# A minibinder against a bacterial Aha1-like domain

The binder covered a patch of strand edges, loops and a short helical stretch, where aromatic side chains lay among charged and polar ones. This surface belonged to a bacterial Activator of Hsp90 ATPase homologue 1/2-like C-terminal domain-containing protein.

Target sequence: MTDTTFVYVIYMATTPEKLWEALTSSDFTEKYFFGSKIESDWHEGSTITYSRNGQVSDYGTIQKCEPYRLLSFTWTYVADQASRERPSLVTFELKPMDSTTVKLTLKHENLVPADLVDQEDTFEGLNNGWPAILSNLKSLLETGRTLPPISL

Starting binder, 92 residues: STEEEILDAFEEFIENMSEEELKIILEMLRDIIRTLDFVLYAKQQGGKFTNNPLAKLFSYLSEEELIFMLRLFLRINRQAAKRLREVREEEQ

This is the structural model for those sequences.
């Protein structure tokens, strides 16, 4: 099976500490991540979940957790648990460029080509999904507000 | 409960399915679940749907109906996924 990787790099006017809080706090993720609440004990080997409307939509296991620098976890959409040979892998890397700007690199690995195909009126399509989420995150951190709702 | 009765009926329905049949069911369930999930979120945000036929169909449901259907189909999906793992183990 060919390993497909998605990479997205975005610069944000924030600090590593604030960006880390936004990546790891359910109060933040609920605002910028399609209403999803993130939960984990934030240790290597801990479960990580994303939930909407009281239902877990995605889950995984923390692979690396280096506060303010690196967060990596496996990722499984609940409806894919039996159809995939292995979970995908999400990695966030935070690099301070100066006192006011952080470079966030998102790498999403162990994908199949279909994961990159955008589909209207769904959450699917990483070329559309991750950029939308991260654009909301940037707006939230820089202005205090997410983008206006966008019809997908 | 009605929900439990549906789950019991579904378990019986899939009990004798092959691995190939279960994969087909799981793909159908995936499409239903991901569409319900998105439609529920978009409805909570006041969004509209025009281009995805399944999303358009689900958009006629109330928020409460969408929450119920999403929960139900997630439970159905867990049953089908469990059965697929069992079938694969039996084929060893």
């Amino acid at each position: 099976m060919t390993d497909t990787t998605f990479v997205y790099v975005i610069y944000m006017a924030t600090t590593p500490e604030k960006l880390w809080e936004a990546l790891t706090s359910s109060d933040f993720t609920e605002k910028y991540f399609f209403g999803s609440k993130i939960e984990s004990d934030w240790h290597e080997g801990s479960t990580i979940t994303y939930s909407r409307n009281g239902q877990v939509s995605d889950y995984g296991t923390i692979q690396k957790c280096e506060p303010y620098r690196l967060l990596s976890f496996t990722w499984t959409y609940v409806a894919d648990q039996a159809s995939r040979e292995r979970p995908s892998l999400v990695t966030f890397e935070l690099k301070p460029m100066d006192s006011t700007t952080v470079k966030l690199t998102l790498k999403h690995e162990n994908l199949v080509p279909a994961d990159l195909v955008d589909q209207e009126d769904t959450f699917e399509g990483l070329n559309n999904g991750w950029p939308a989420i991260l654009s909301n995150l940037k707006s939230l951190l820089e202005t205090g507000r997410t983008l206006p709702p966008i019809s997908l | 409960s009605t929900e439990e009765e549906i789950l019991d009926a579904f378990e019986e329905f899939i009990e004798n399915m092959s691995e190939e049949e279960l994969k087909i069911i799981l793909e159908m369930l995936r499409d239903i679940i991901r569409t319900l999930d998105f439609v529920l979120y978009a409805k909570q945000q006041g969004g509209k749907f025009t281009n995805n036929p399944l999303a358009k169909l689900f958009s006629y449901l109330s928020e409460e109906e969408l929450i119920f259907m999403l929960r139900l189909f997630l439970r159905i999906n867990r049953q089908a996924a469990k059965r697929l793992r069992e079938v694969r183990e039996e084929e060893q």

The binder met the target mainly through helix 2, the loop after it, and helix 4. Each candidate carried one swap and was compared with the incumbent, the best design up to that point. All structures and outcomes here came from computation, and none was measured in an assay.

## Around the target's A79

The first candidate was R30->H in helix 2. The arginine had rested on the target's A79 and D80 and formed salt bridges with D80 and E124, while lying near the like-charged R84. Computed binding stayed about level. Histidine hydrogen-bonded to D80 and leaned on the target's Y77, perhaps making up for the lost salt bridges.

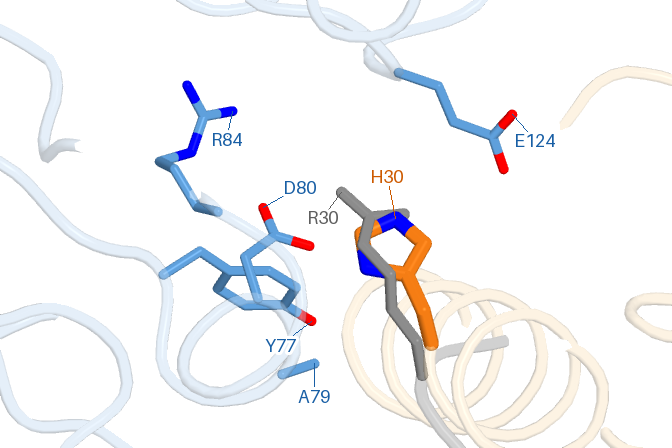
R30->H near the target's Y77, A79, D80, R84 and E124, with the old side chain gray, the new one orange and target residues blue. Each close-up shows one of several predicted models, with close polar atoms joined by dashes; the text follows the consensus of the predictions, so the two can differ.

In helix 4, N77->Y replaced an asparagine that hydrogen-bonded to the backbone of the target's V78. The swap was predicted to improve binding, and this candidate became the incumbent. Tyrosine lay against the target's A79 and hydrogen-bonded to the backbone of A79, Q81 and A82, while binder L26 gained contact with A82. A long ring with a polar tip probably suited this stretch, which offered both a small nonpolar surface and exposed backbone.

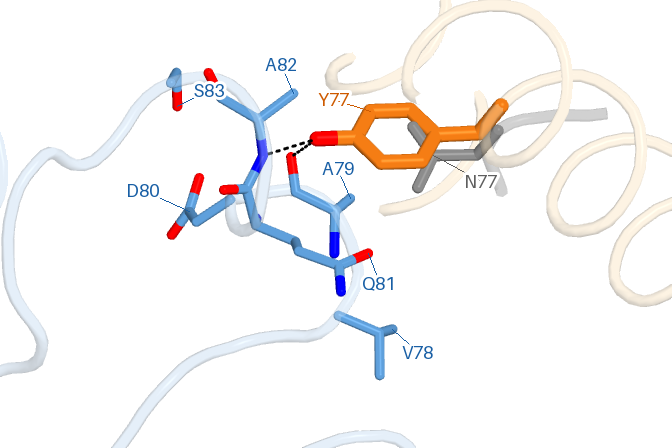
N77->Y beside the target's V78 through S83.

## Helix 3 and the flanks of the interface

L57->I changed a helix 3 residue that had no persistent contact with the target. The calculation was indifferent. Isoleucine made no lasting contact either, as might be expected of a conservative swap away from the interface.

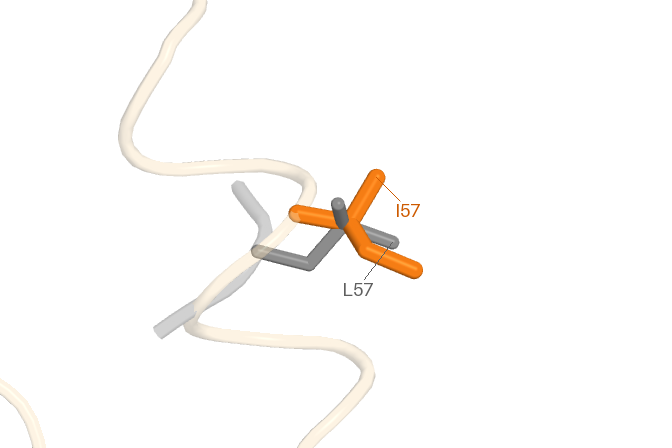
L57->I, with no target residue close enough to be drawn.

Binder R34, in helix 2, lay against the target's Y77 and E124 and formed a salt bridge with the latter. With R34->K, computed binding hardly moved, and the arginine stayed. Lysine reproduced those contacts, suggesting that either positive side chain could serve in this setting.

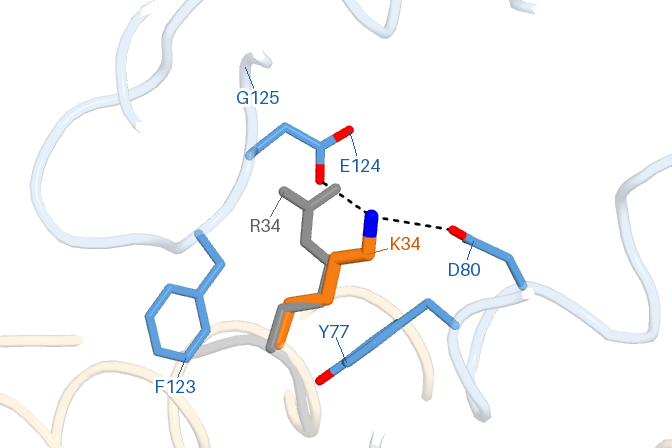
R34->K among the target's Y77, D80, F123, E124 and G125.

R71->A removed a long helix 4 side chain that only grazed the target's Q55. No real change in binding was predicted. Alanine still brushed Q55, although binder F49 lost contact with the target's D121. The arginine's charge and reach apparently contributed little.

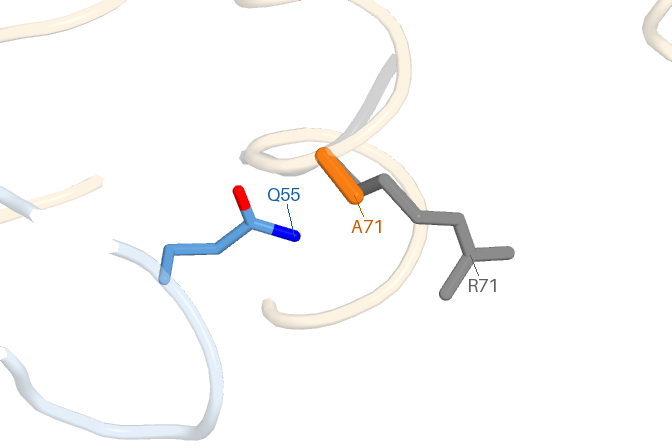
R71->A next to the target's Q55.

The next candidate, F38->L, altered a helix 2 ring that sat against the target's D121, T122, F123 and L152. It was neither favored nor disfavored by the calculation. Leucine touched only E124, binder R30 and R34 lost their salt bridges to that residue, and binder D37 left the target's F123. The contacts did not explain why these losses cost so little.

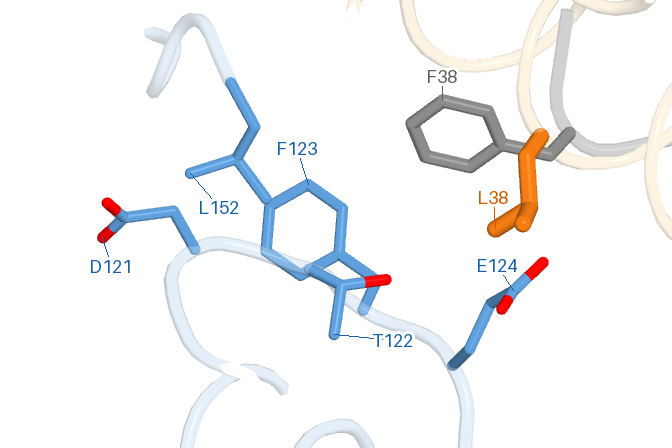
F38->L with the target's D121, T122, F123, E124 and L152.

In the loop after helix 2, K48->R exchanged a lysine that made only glancing contact with the target's D121 and S151. Computed binding was essentially unchanged. Arginine merely skimmed S151, so the position seemed too peripheral for the kind of positive group to matter.

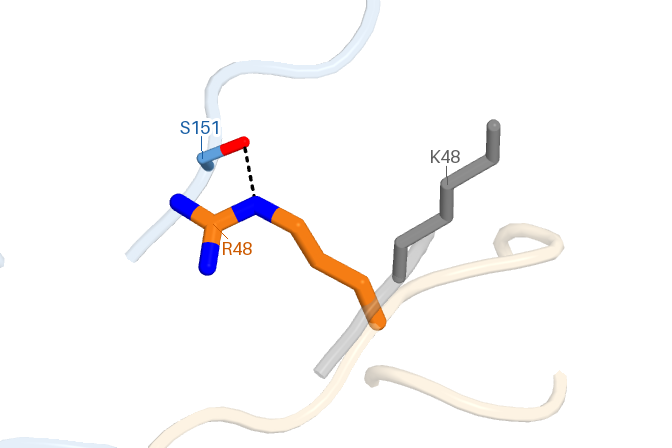
K48->R near the target's S151.

## Helix 4 along the target's N53 and Q55

Binder L74 rested on the target's Q55 and V78, and L74->K put a charged group there. The calculation showed no clear preference, so leucine was retained. Lysine kept the V78 contact and hydrogen-bonded to Q55 and the backbone of V56, and the binder's backbone at I67 and R71 also bonded to Q55. These gains may have been offset elsewhere, since binder R30, F38 and F49 lost contacts with the target's E124, F123 and D121, respectively.

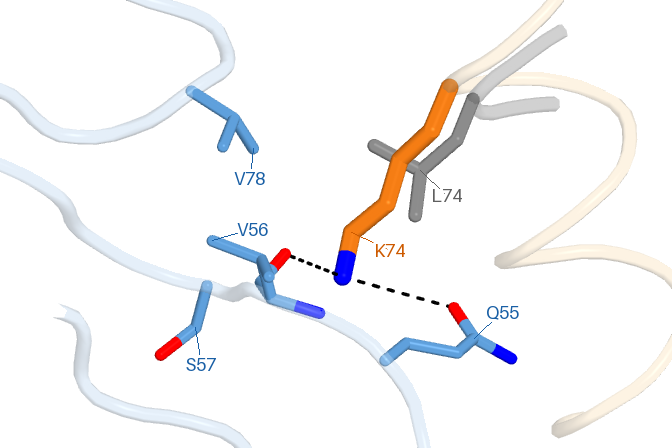
L74->K beside the target's Q55, V56, S57 and V78.

I67->H replaced an isoleucine that scarcely reached the target's N53. Computed binding went down, and the swap was dropped. Histidine pressed against N53, while binder R30 lost its salt bridge to the target's E124 and binder D37 and F38 lost contact with F123 and D121. The ring may have nudged the binder out of position, though similar losses had been tolerated in other candidates.

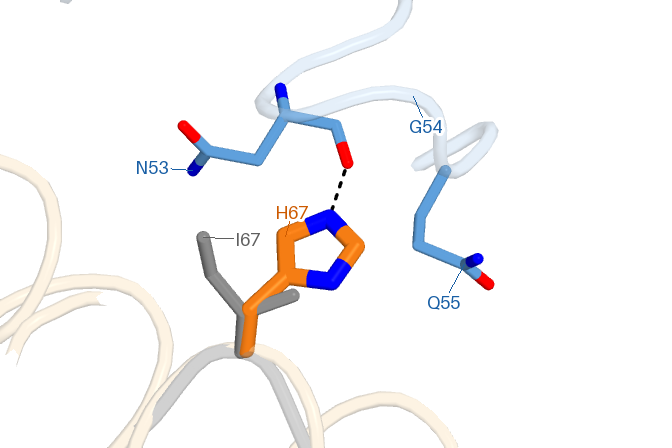
I67->H with the target's N53, G54 and Q55.

## Helix 2 and the following loop

Binder D37 formed a salt bridge with the target's R52, hydrogen-bonded to its Y77 and touched F123. D37->E lengthened this acid by one methylene. The calculation favored it, making this candidate the new incumbent. Glutamate kept all those interactions and also packed against the target's Y77, so the extra reach plausibly let it fit the ring while still pairing with R52.

Neighboring contacts shifted too. Binder R30 reached the target's Y77, and binder R34 hydrogen-bonded to the backbone of F123 but came close to the positive R52. Binder F49 and N52 lost packing on the target's D121, and L74 left V78.

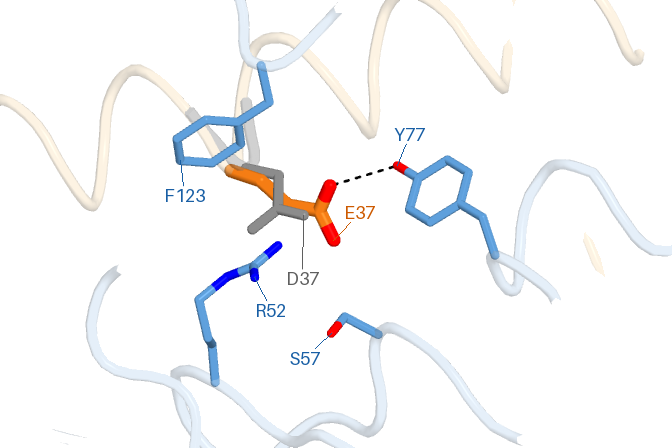
D37->E among the target's R52, S57, Y77 and F123.

N51->H changed a loop asparagine that hydrogen-bonded to the target's E120 and, through its own backbone, to D121. Binding was predicted to stay much the same. Histidine kept the backbone bond and rested on E120, and binder N52 regained contact with D121. Packing apparently stood in well enough for the hydrogen bond to E120.

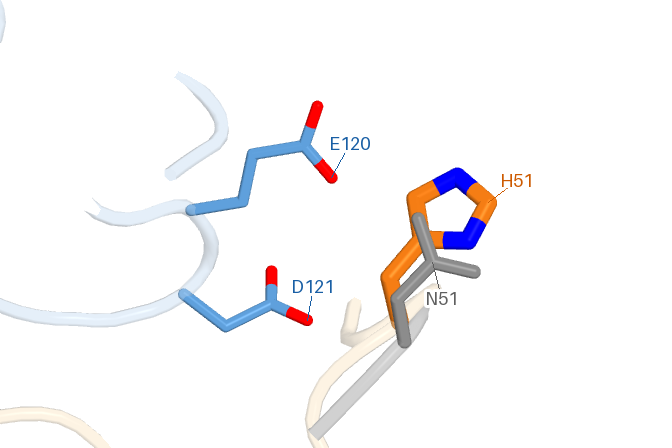
N51->H beside the target's E120 and D121.

E37->M put an uncharged side chain of similar length in place of the glutamate that engaged the target's R52, Y77 and F123. This swap was strongly disfavored by the calculation. No reliable binding arrangement emerged, so no new contacts could be assigned. Since both aspartate and glutamate had paired with R52 and hydrogen-bonded to the target's Y77, the carboxylate was probably an anchor that length and hydrophobicity could not replace.

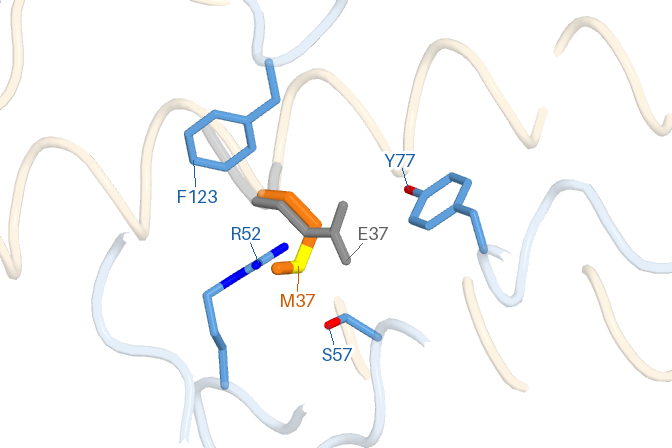
E37->M, laid onto the earlier design's pose, with the target's R52, S57, Y77 and F123.

Farther along helix 2, Y41->L removed a ring that lay against the target's F34 and F123. Computed binding held roughly steady. Leucine touched both phenylalanines, suggesting that an aliphatic side chain could also cover this patch. Binder F38 and K48 gained contacts with the target's E124 and L152, while binder R30 lost its hold on Y77 and E124.

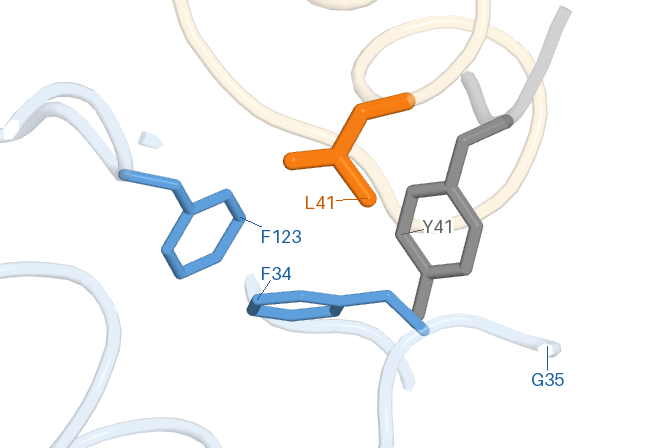
Y41->L near the target's F34, G35 and F123.

Y41->F kept the ring that faced those same phenylalanines and removed only its hydroxyl. The calculation rated the two designs about equally, and tyrosine remained. The new residue touched the target's F34 but no longer F123, and the hydrogen bonds from binder R34 to F123 and N51 to D121 disappeared. Taken with the leucine result, this suggested that the hydroxyl was dispensable.

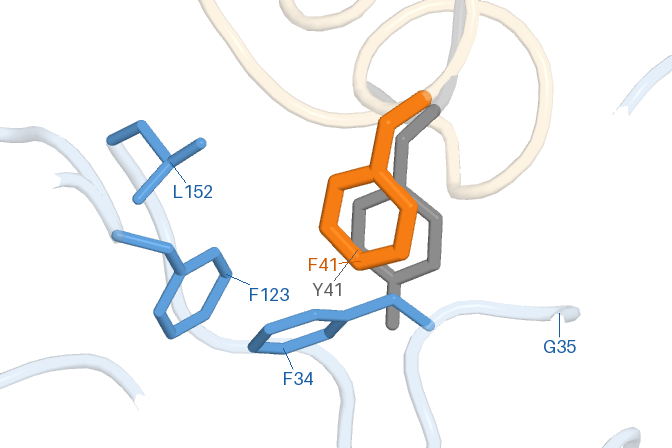
Y41->F with the target's F34, G35, F123 and L152.

## Beside the target's Y77 and A79

Binder Y77 was packed against the target's A79 and hydrogen-bonded to the backbone of A79 and A82. Y77->A cut it back to a methyl group, which was predicted to impair binding, and the incumbent stood. Alanine made no stable contact and the binder shifted, with L26 leaving the target's A82 and R30 and R34 losing bonds to E124 and F123. Tyrosine's advantage over both asparagine and alanine pointed to a role in holding this end of the interface in place.

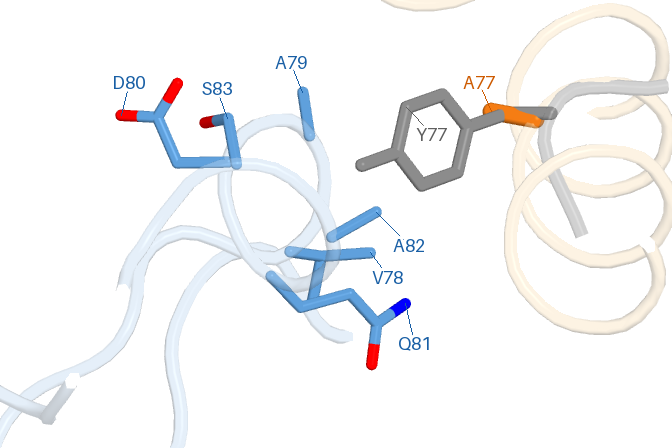
Y77->A beside the target's V78 through S83.

R34->K was then tried with glutamate at binder position 37. Here the arginine touched the target's Y77 and F123, hydrogen-bonded to the F123 backbone and formed a salt bridge with E124, but it also sat near R52. Computed binding went up, and the candidate took over as incumbent.

Lysine kept only the contact with the target's Y77. Binder L70 gained contact with Q55, F38 left D121, and R30 moved away from both the repulsive R84 and the attractive E124. Relief of repulsion with the target's R52 was a plausible cause of the gain. That would also fit the neutral result earlier, when the binder still had D37 and its R34 showed no such close approach.

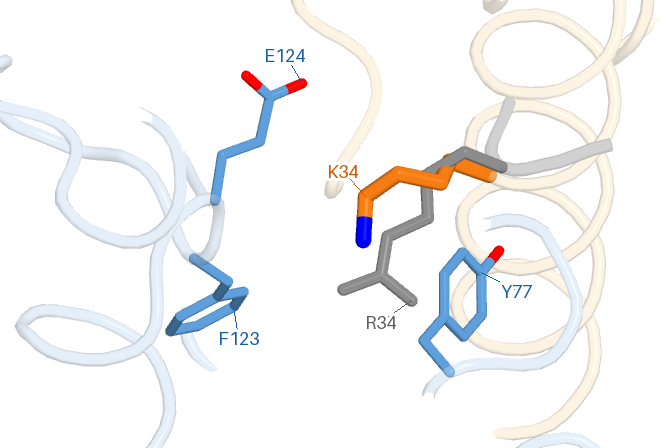
R34->K near the target's Y77, F123 and E124.

## The resulting complex

The best design overall combined N77->Y, D37->E and R34->K. Its predicted binding was far better than that of the starting design, and its interface was modelled with confidence.

Final binder: STEEEILDAFEEFIENMSEEELKIILEMLRDIIKTLEFVLYAKQQGGKFTNNPLAKLFSYLSEEELIFMLRLFLRIYRQAAKRLREVREEEQ

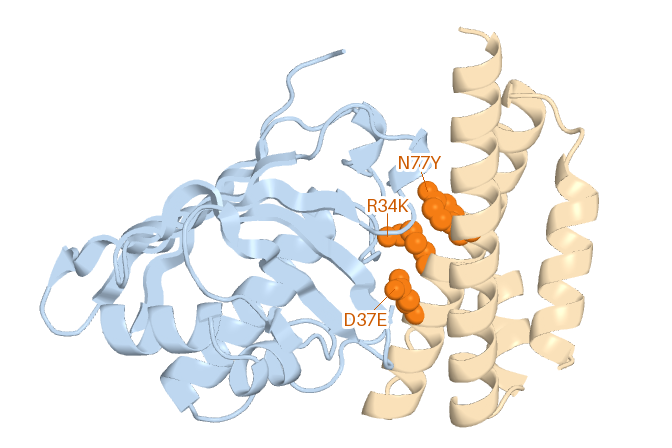
The whole final complex, with the target pale blue, the binder pale orange and the side chains that differ from the start as orange spheres.

## What this target wants

The predictions favored an interface carried by binder positions 37 and 77. Position 37 needed an acid, preferably glutamate, to pair with the target's R52 and hydrogen-bond to its Y77. Position 77 did best with tyrosine, which covered the target's A79 and bonded to the backbone of A79, Q81 and A82. With E37 present, lysine was preferred over arginine at position 34, probably because it kept positive charge away from the target's R52.

Supporting positions were more forgiving in the calculations. Binder position 41 accepted tyrosine, phenylalanine or leucine against the target's F34, position 30 accepted arginine or histidine beside D80, and positions 71 and 74 tolerated the swaps tried along Q55. Binder L26, L40, Q44, F49 and L70 also touched the target but were never varied.

The predictions argued against a small side chain at binder position 77, histidine at 67 and, above all, trading the acid at 37 for a hydrophobic residue such as methionine.